Substitutions in an antibody Fv directed at an ATLF-like domain

The target is an ATLF-like domain-containing protein from Eubacteriales, possibly a single domain of it: MAPLLDSRVLKAYQELHFDITIDGSVSYAGYFDARKQSITLREESDTVYHELGHFVAFIAGNVDTKANFQAIYQQEKNSFTGSRRIYAIQNASEYFAECFREYTLNPATLKSTCPQTFEAITNALDKITDNQVAQAKAFYGSIWTK

The starting Fv has these VH and VL chains: VH: DVQLQESGPSLVKPSQTLSLTCSVTGDPSLVDLASWIRKFPGNRLEYMGYVSFKGNTYYNPSLKSRISITRDTSKNQYYLDLNSVTTEDTATYYCANDELDYWGQGTLVTVSA VL: DIVLTQSPATLSVTPGNSVSLSCRASQSIDIFVHWYQQKSHESPRLLIKAANKLESGIPSRFSGSGSGTDFTLSINSVETEDFGMYFCQQYFNLPLTFGGGTKLEIK

A model of the two together, with the target as the first chain:
């Protein structure tokens, strides 16, 4: 469960019929799958915020893949102080997701160490609107089964 | 709690491909990155690269074009292929997780004619 | 690549005495240094994370300090099981790199 989650994210997640599954048989801590509309966790943990970071990047227009965020990643990745550093900095997508976790759990620290990343996450959250949810339904509706 | 174990041939001839397997038992979520490290005679350690559970890779530039690291998620196994080996590739090879806090026992690979 | 220079290469000590091992980085690596012990025929064993955080199960006689470019591993009152190789390792940036090691041996 994610009690600290931004209400805009929770609303979009629920309206798009995404779910969270605990499956002790999986071989990873967590996995976000936009095609299956799901997050799978091996156990309840703050890993859920990392996976919800992937959802935020996805619903905000694939922010993690855009050139401007790629540039922020290259500039700030070495200032990242959160856990599992090497996993987090392997690419811009994992960096965005782990920074969203830090944004949620330790926002003052992230703002201090990675200020442009903090702003990018703030801007991504501002993009999660009813119109954006409707656009996602329109684009992915033929693929999604939920 | 996780255990990693390397396996493969202990002797490889020059110009051949060195192929090793890392088998993971216990909690595989502690190995979201599977790393390969080698220790040369004389105690020099070299980080070779990783593969993530999602298939993303990193290779040390010193080994680029010769190295491939892959995975089989259904078996919780990770693989190292090092092409065109020479006697300078003689080393003990280790697999480890992303934090390098869990290491396999190591396997000595000798490259000799 | 970030170069880690360990000194001394060999350190001879009588059990019961305290020692300090040095690791110097070629550029600032903040606190992103690990310390390992490796005994003959064994895998490296993580002692210290993030410059100064003692790993679970490691005796409290081990400690780490430093930030930026200069890091120290300290062993208070060396015991006979402490003899072996000690490596520092940076995880600030890829490729991950290791120091050349310090051999701790009985005097």
């Amino acid at each position: 469960m994610a009690p600290l989650l931004d209400s805009r994210v929770l609303k979009a997640y629920q309206e798009l019929h995404f779910d969270i599954t605990i499956d002790g048989s999986v071989s990873y801590a967590g996995y976000f799958d936009a095609r299956k509309q799901s997050i799978t966790l091996r156990e309840e943990s703050d890993t859920v915020y990392h996976e919800l970071g992937h959802f935020v990047a996805f619903i905000a227009g694939n922010v993690d893949t855009k050139a401007n965020f790629q540039a922020i990643y290259q500039q700030e990745k070495n200032s990242f102080t959160g856990s599992r550093r090497i996993y987090a900095i392997q690419n811009a997508s994992e960096y965005f997701a782990e920074c969203f976790r830090e944004y949620t759990l330790n926002p003052a620290t992230l703002k201090s160490t990675c200020p442009q990343t903090f702003e990018a996450i703030t801007n991504a959250l501002d993009k999660i609107t009813d119109n954006q949810v409707a656009q996602a339904k329109a684009f992915y509706g033929s693929i999604w089964t939920k | 709690d996780v255990q990693l174990q390397e396996s493969g041939p202990s002797l490889v001839k020059p110009s051949q491909t060195l192929s090793l397997t890392c088998s993971v038992t216990g909690d595989p979520s502690l190995v979201d990155l599977a790393s390969w490290i080698r220790k040369f005679p004389g105690n020099r350690l070299e980080y070779m690269g990783y593969v993530s559970f999602k298939g993303n890779t990193y290779y040390n530039p010193s080994l680029k074009s010769r190295i491939s690291i892959t995975r089989d998620t259904s078996k919780n196994q990770y693989y190292l292929d090092l092409n065109s080996v020479t006697t300078e590739d003689t080393a003990t090879y280790y697999c480890a997780n992303d934090e390098l806090d869990y290491w396999g026992q190591g396997t000595l690979v000798t490259v000799s004619a | 690549d970030i170069v880690l220079t360990q000194s001394p290469a060999t350190l001879s000590v009588t059990p019961g005495n305290s020692v300090s091992l040095s690791c110097r980085a070629s550029q600032s690596i903040d606190i992103f240094v690990h310390w390992y012990q490796q005994k003959s025929h064994e895998s490296p064993r993580l002692l210290i994370k993030a410059a100064n955080k003692l790993e679970s199960g490691i005796p409290s006689r081990f400690s780490g300090s430093g930030s930026g470019t200069d890091f120290t591993l300290s062993i208070n009152s060396v015991e006979t099981e402490d003899f072996g190789m000690y490596f520092c390792q940076q995880y600030f940036n890829l490729p991950l790199t290791f120091g050349g090691g310090t051999k701790l041996e009985i005097k």

Numbering runs sequentially along each chain and follows no antibody scheme. Binder residues are marked VH or VL, and unmarked residues are the target's. All structures and outcomes here are a model's predictions, not laboratory measurements.

The site has two main parts. One runs from the loop residues Ser27 to Ala29 into a strand at Gly30 and Tyr31, with Arg42 and His54 nearby. The other spans Asn78 to Glu94, where loop residues Thr81 and Arg84 lead into helical Arg85, Ile86, Tyr87 and Gln90. The VH loops reach both parts, while VL meets the second. Each mutant is made from, and compared with, the best design so far, called the baseline.

1. VH p.Ser29Lys, in CDR-H1, is far less likely to bind, by the model. The serine lies against the target's Tyr28 and Ala29 and forms a main-chain hydrogen bond with Ser27. The mutant has no reliable placement on the target. A long side chain may not fit where the two backbones approach so closely.

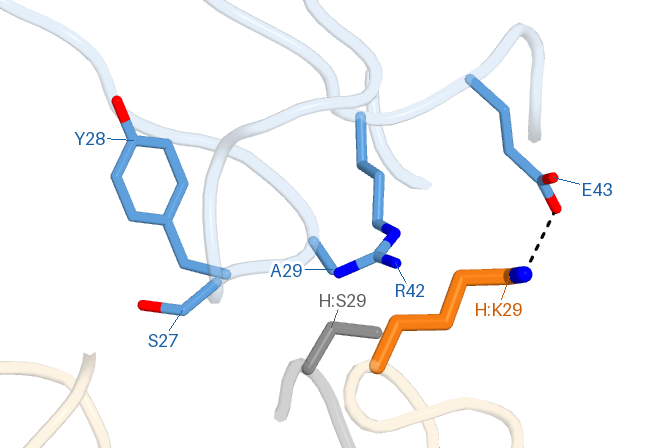
VH p.Ser29Lys near target Ser27, Tyr28, Ala29 and Arg42, with the old side chain gray, the new one orange and target residues blue. In every panel, a dashed line is a polar contact in that particular model; the discussion ignores those that don't recur across predictions.

2. VH p.Asp98Pro, in CDR-H3, comes out far behind in the prediction. The aspartate forms a salt bridge with the target's Arg84, and the model cannot dock the proline mutant with confidence. Proline removes the charge and constrains the backbone, and either change could be responsible.

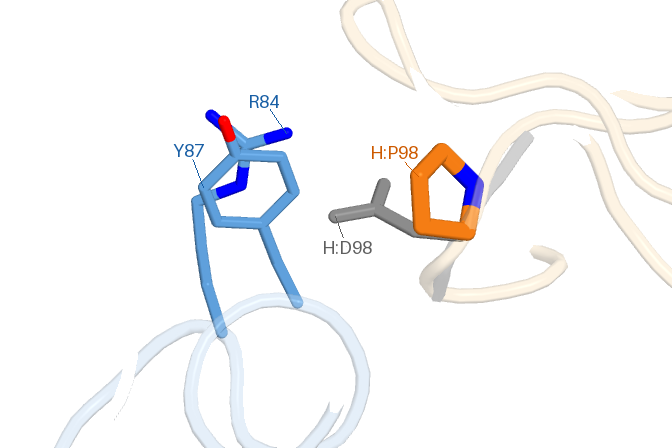
VH p.Asp98Pro, laid onto the earlier design's pose, with target Arg84 and Tyr87.

3. VH p.Lys54Met, in CDR-H2, is predicted to weaken binding greatly. The lysine rests on the target's Tyr31, hydrogen-bonds to His54 and pairs with Glu94. The mutant's position is uncertain. Methionine offers a similar nonpolar stem without the charged tip, which suggests that the polar contacts are what matter here.

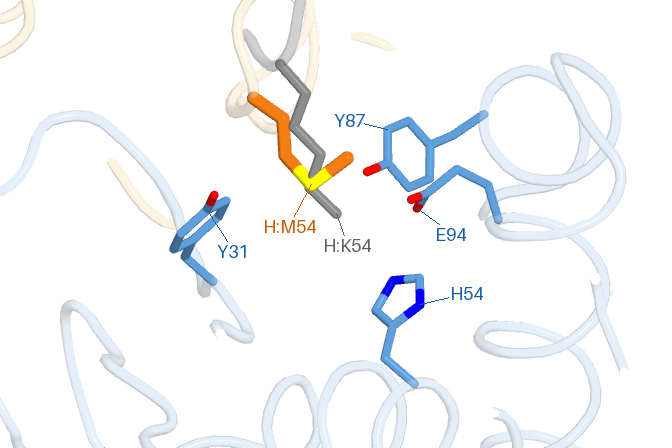
VH p.Lys54Met among target Tyr31, His54, Tyr87 and Glu94.

4. VH p.Ser29Asp is markedly inferior by the score. The serine's close fit along target Ser27 to Ala29 again gives way to an unresolved complex. Since both charges fare badly, the position probably needs a small, neutral residue.

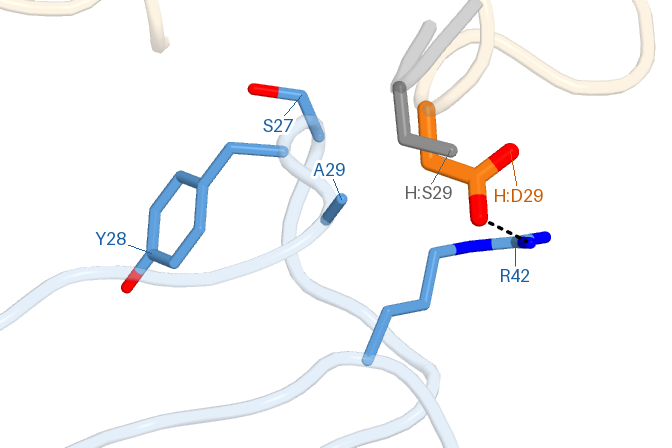
VH p.Ser29Asp beside target Ser27, Tyr28, Ala29 and Arg42.

5. VL p.Phe32Tyr, in CDR-L1, is less likely to bind, by the model. The phenylalanine ring lies against the target's Thr81 and Arg85. Tyrosine adds only a hydroxyl, which may be awkward to accommodate there, but no dependable pose emerges to show the cause.

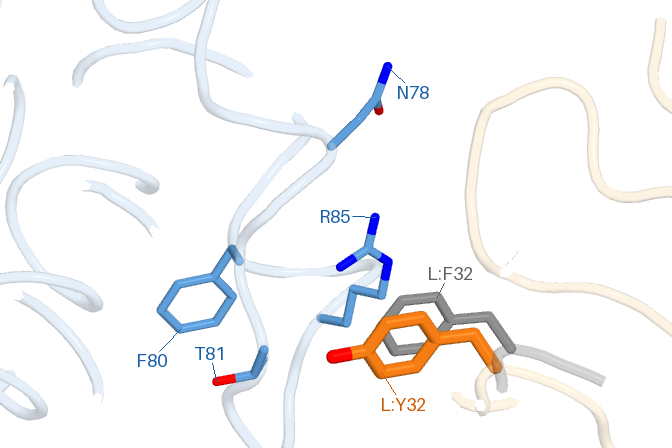
VL p.Phe32Tyr with target Asn78, Phe80, Thr81 and Arg85.

6. With VH p.Asp27Ser, in CDR-H1, the design falls far behind in the prediction. The aspartate makes a salt bridge to the target's Arg42, which a short, neutral serine cannot replace. The model no longer settles on a binding mode, so this ion pair plausibly helps anchor the loop.

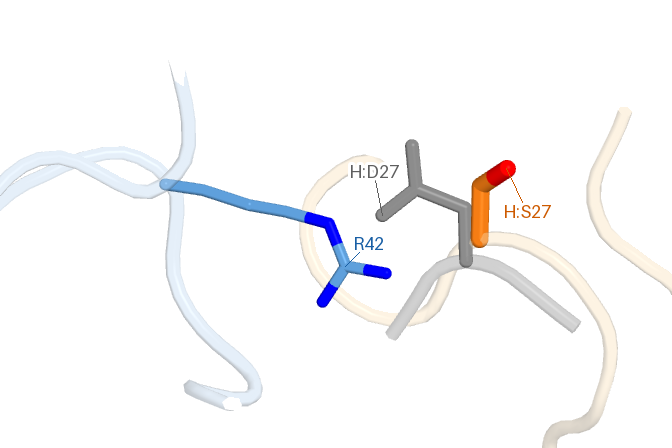
VH p.Asp27Ser opposite target Arg42.

7. VL p.Phe92Lys, in CDR-L3, is predicted to strengthen binding and becomes the baseline. Like phenylalanine, lysine touches the target's Asn78 and hydrogen-bonds to Arg85 through its own backbone. The gains lie elsewhere: VH Tyr50 meets Ile86, VH Ser52 hydrogen-bonds to Gln90, and VH Phe53 reaches Tyr87. A flexible, polar side chain may suit this spot and let the Fv settle slightly differently.

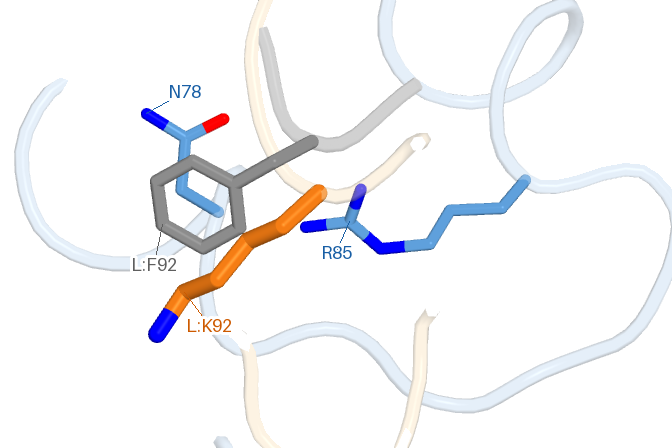
VL p.Phe92Lys next to target Asn78 and Arg85.

8. VH p.Glu99Asp, in CDR-H3, comes out about level in the prediction and is not kept. In the baseline, glutamate leans on the target's Arg84 and hydrogen-bonds to the main chain of Arg85 and Ile86. Aspartate, one methylene shorter, only grazes the two arginines. Those hydrogen bonds therefore seem dispensable, at least while the charge remains.

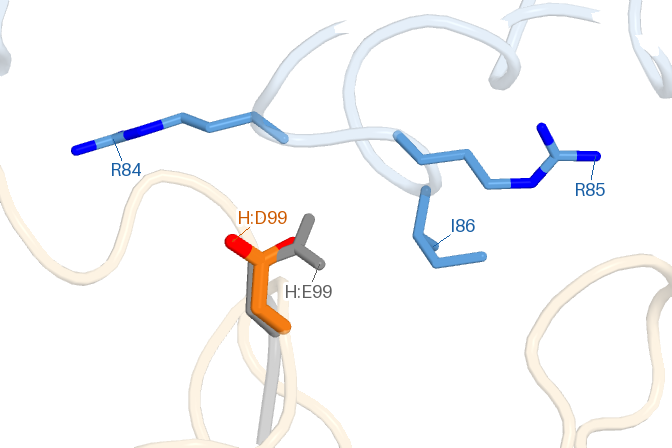
VH p.Glu99Asp with target Arg84, Arg85 and Ile86.

9. VH p.Phe53Asn, in CDR-H2, makes binding much less likely, by the model. The phenylalanine contacts the target's Tyr28 and Tyr87, linking the two parts of the site. With asparagine, the complex cannot be placed reliably. A small polar amide is probably a poor substitute for a broad nonpolar ring against these tyrosines.

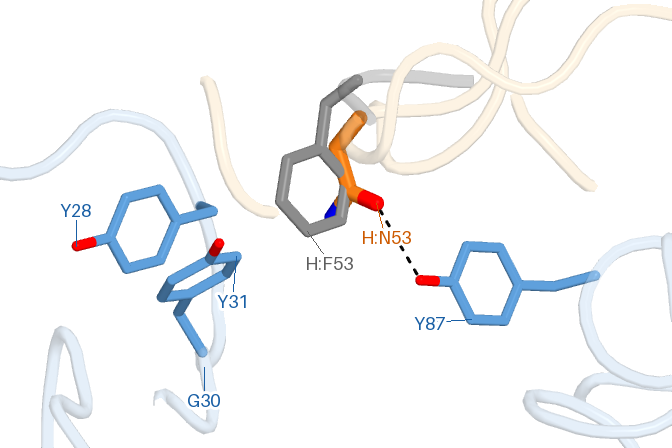
VH p.Phe53Asn near target Tyr28, Gly30, Tyr31 and Tyr87.

10. VH p.Asn56Asp, in CDR-H2, is superior by the score and joins VL p.Phe92Lys in the baseline. Asparagine hydrogen-bonds to the target's Gln90, whereas aspartate turns to Asn91. Meanwhile, VH Tyr50 loses its contact with Ile86, VH Ser52 its bond to Gln90, and VH Glu99 its packing against Arg84. A carboxylate is a good hydrogen-bond acceptor, but given these losses the contacts do not readily explain the gain.

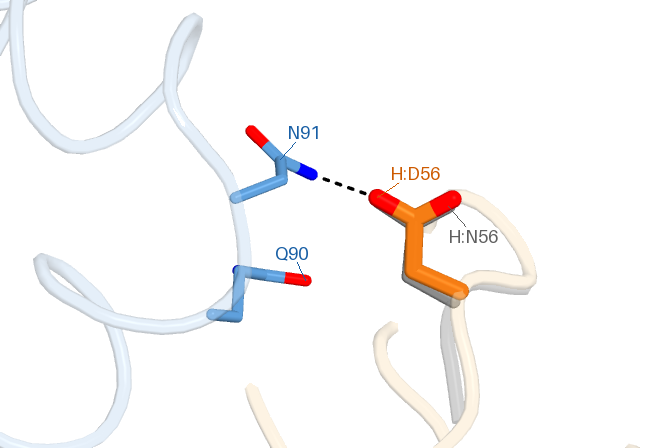
VH p.Asn56Asp beside target Gln90 and Asn91.

11. For VH p.Asp98Arg, the prediction is of much weaker binding. In this baseline the aspartate merely brushes the target's Ile86 and Tyr87, yet replacing it leaves no convincing complex. Arginine would bring bulk and positive charge close to Arg84. Taken with the proline mutant, this suggests that a compact acid suits the position even when no salt bridge is modelled.

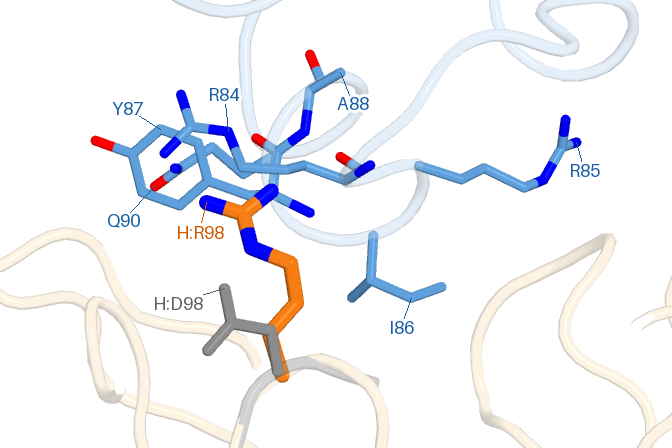
VH p.Asp98Arg, laid onto the earlier design's pose, with target Arg84 to Ala88 and Gln90.

12. VH p.Asp56Ser comes out behind in the prediction. Serine hydrogen-bonds to the target's Gln90 in place of Asn91, while VH Tyr50 regains Ile86 and VH Ser52 regains Gln90. The interface looks richer but fares worse, so the contacts do not account for the result.

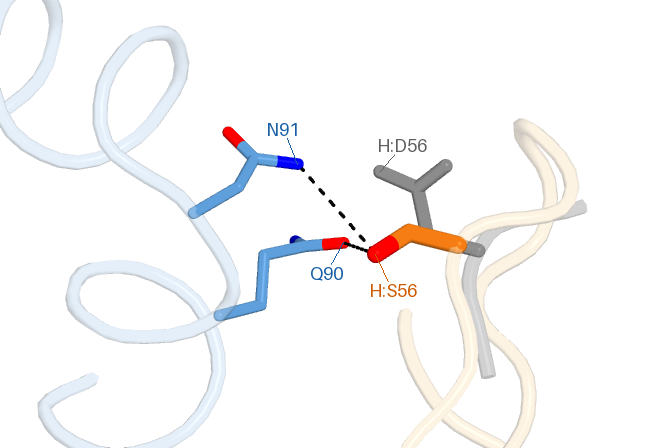
VH p.Asp56Ser with target Gln90 and Asn91.

13. VH p.Asp32Pro, in CDR-H1, is far more likely to bind, by the model, and is carried into the baseline. Aspartate forms a salt bridge with the target's Arg84 and touches Tyr87. Proline gives up the ion pair and sets its ring against both residues. The backbone of VH Leu30 now hydrogen-bonds to Arg84, and the contacts of VH Tyr50 with Ile86 and VH Ser52 with Gln90 return. Proline may stiffen the loop in a shape that fits this surface, more than repaying the lost charge.

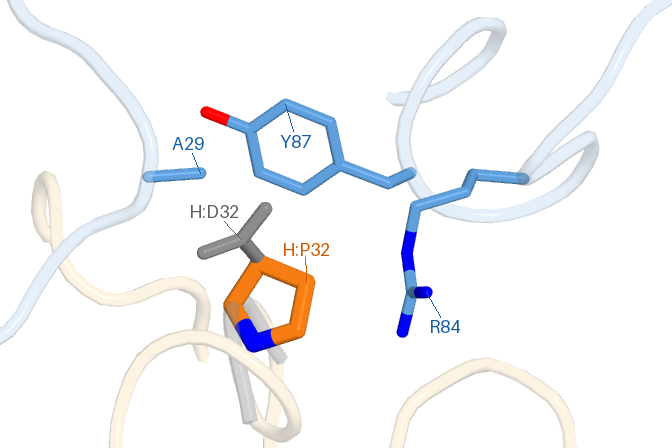
VH p.Asp32Pro near target Ala29, Arg84 and Tyr87.

14. The reversion VH p.Asp56Asn leaves predicted binding essentially unchanged, and the baseline keeps its aspartate. That residue now makes only marginal contact with the target's Gln90 and Asn91, while asparagine restores a hydrogen bond to Gln90. The earlier advantage of aspartate thus appears to depend on the rest of the design.

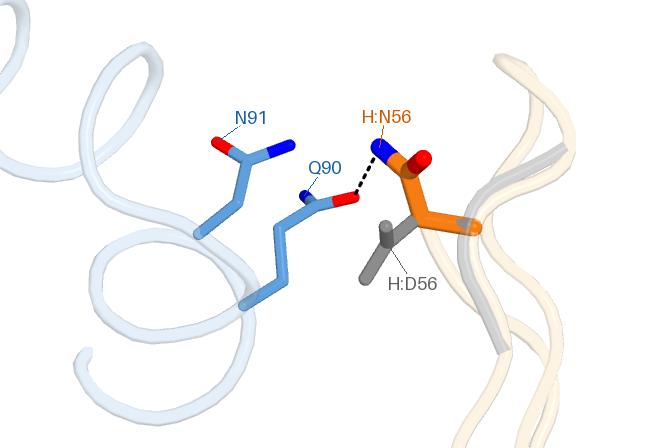
VH p.Asp56Asn alongside target Gln90 and Asn91.

15. VL p.Phe32Tyr, made on the present baseline, is inferior by the score. This time the complex is defined: tyrosine keeps the phenylalanine's contacts with the target's Thr81 and Arg85 and adds a hydrogen bond to the backbone of Phe80. That bond may not repay the cost of taking the hydroxyl out of water, which would fit the outcome in both backgrounds.

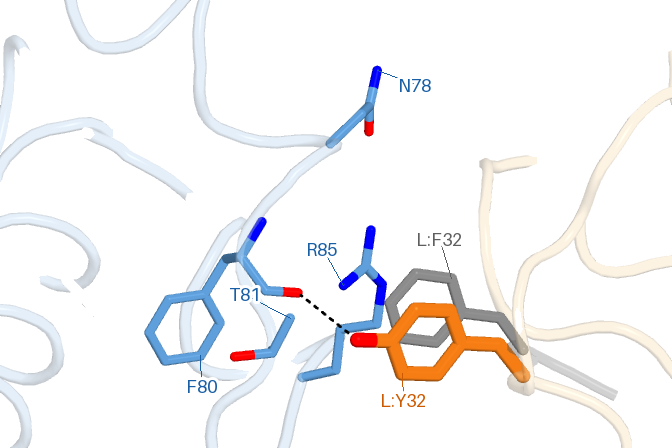
VL p.Phe32Tyr against target Asn78, Phe80, Thr81 and Arg85.

The best design carries VH p.Asp32Pro + p.Asn56Asp and VL p.Phe92Lys. It comes out far ahead of the starting Fv in the prediction, with a confidently modelled interface.

Its sequence is: VH: DVQLQESGPSLVKPSQTLSLTCSVTGDPSLVPLASWIRKFPGNRLEYMGYVSFKGDTYYNPSLKSRISITRDTSKNQYYLDLNSVTTEDTATYYCANDELDYWGQGTLVTVSA VL: DIVLTQSPATLSVTPGNSVSLSCRASQSIDIFVHWYQQKSHESPRLLIKAANKLESGIPSRFSGSGSGTDFTLSINSVETEDFGMYFCQQYKNLPLTFGGGTKLEIK

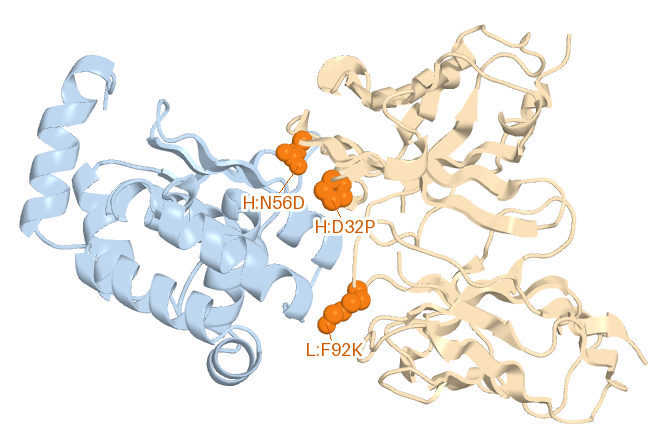
The whole final complex, with the target pale blue, the binder pale orange and the side chains that differ from the start as orange spheres.

The predictions favor a binder that pairs charges around a closely packed centre. They call for acids at VH 27 and VH 98, near the target's Arg42 and Arg84, and lysine at VH 54, facing Glu94. Between these, they favor an aromatic ring at VH 53 against Tyr28, Tyr31 and Tyr87, and a small, neutral residue at VH 29 where the backbones meet. Proline at VH 32, packed against Arg84 and Tyr87, gives the largest predicted gain.

On the light chain, the model prefers phenylalanine at VL 32 and lysine over phenylalanine at VL 92. VH Leu33, VH Tyr50, VL Tyr91 and VL Leu96 also line the helical stretch, but remain untested. There is some latitude at VH 99, where either acid serves, and at VH 56, where aspartate and asparagine are comparable once VH Pro32 is present.

The predictions argue against neutralizing VH 27 or VH 54, placing proline or arginine at VH 98, charging VH 29 and trading the ring at VH 53 for a small polar group. They also disfavor serine at VH 56 and tyrosine at VL 32, although each can form a hydrogen bond with the target.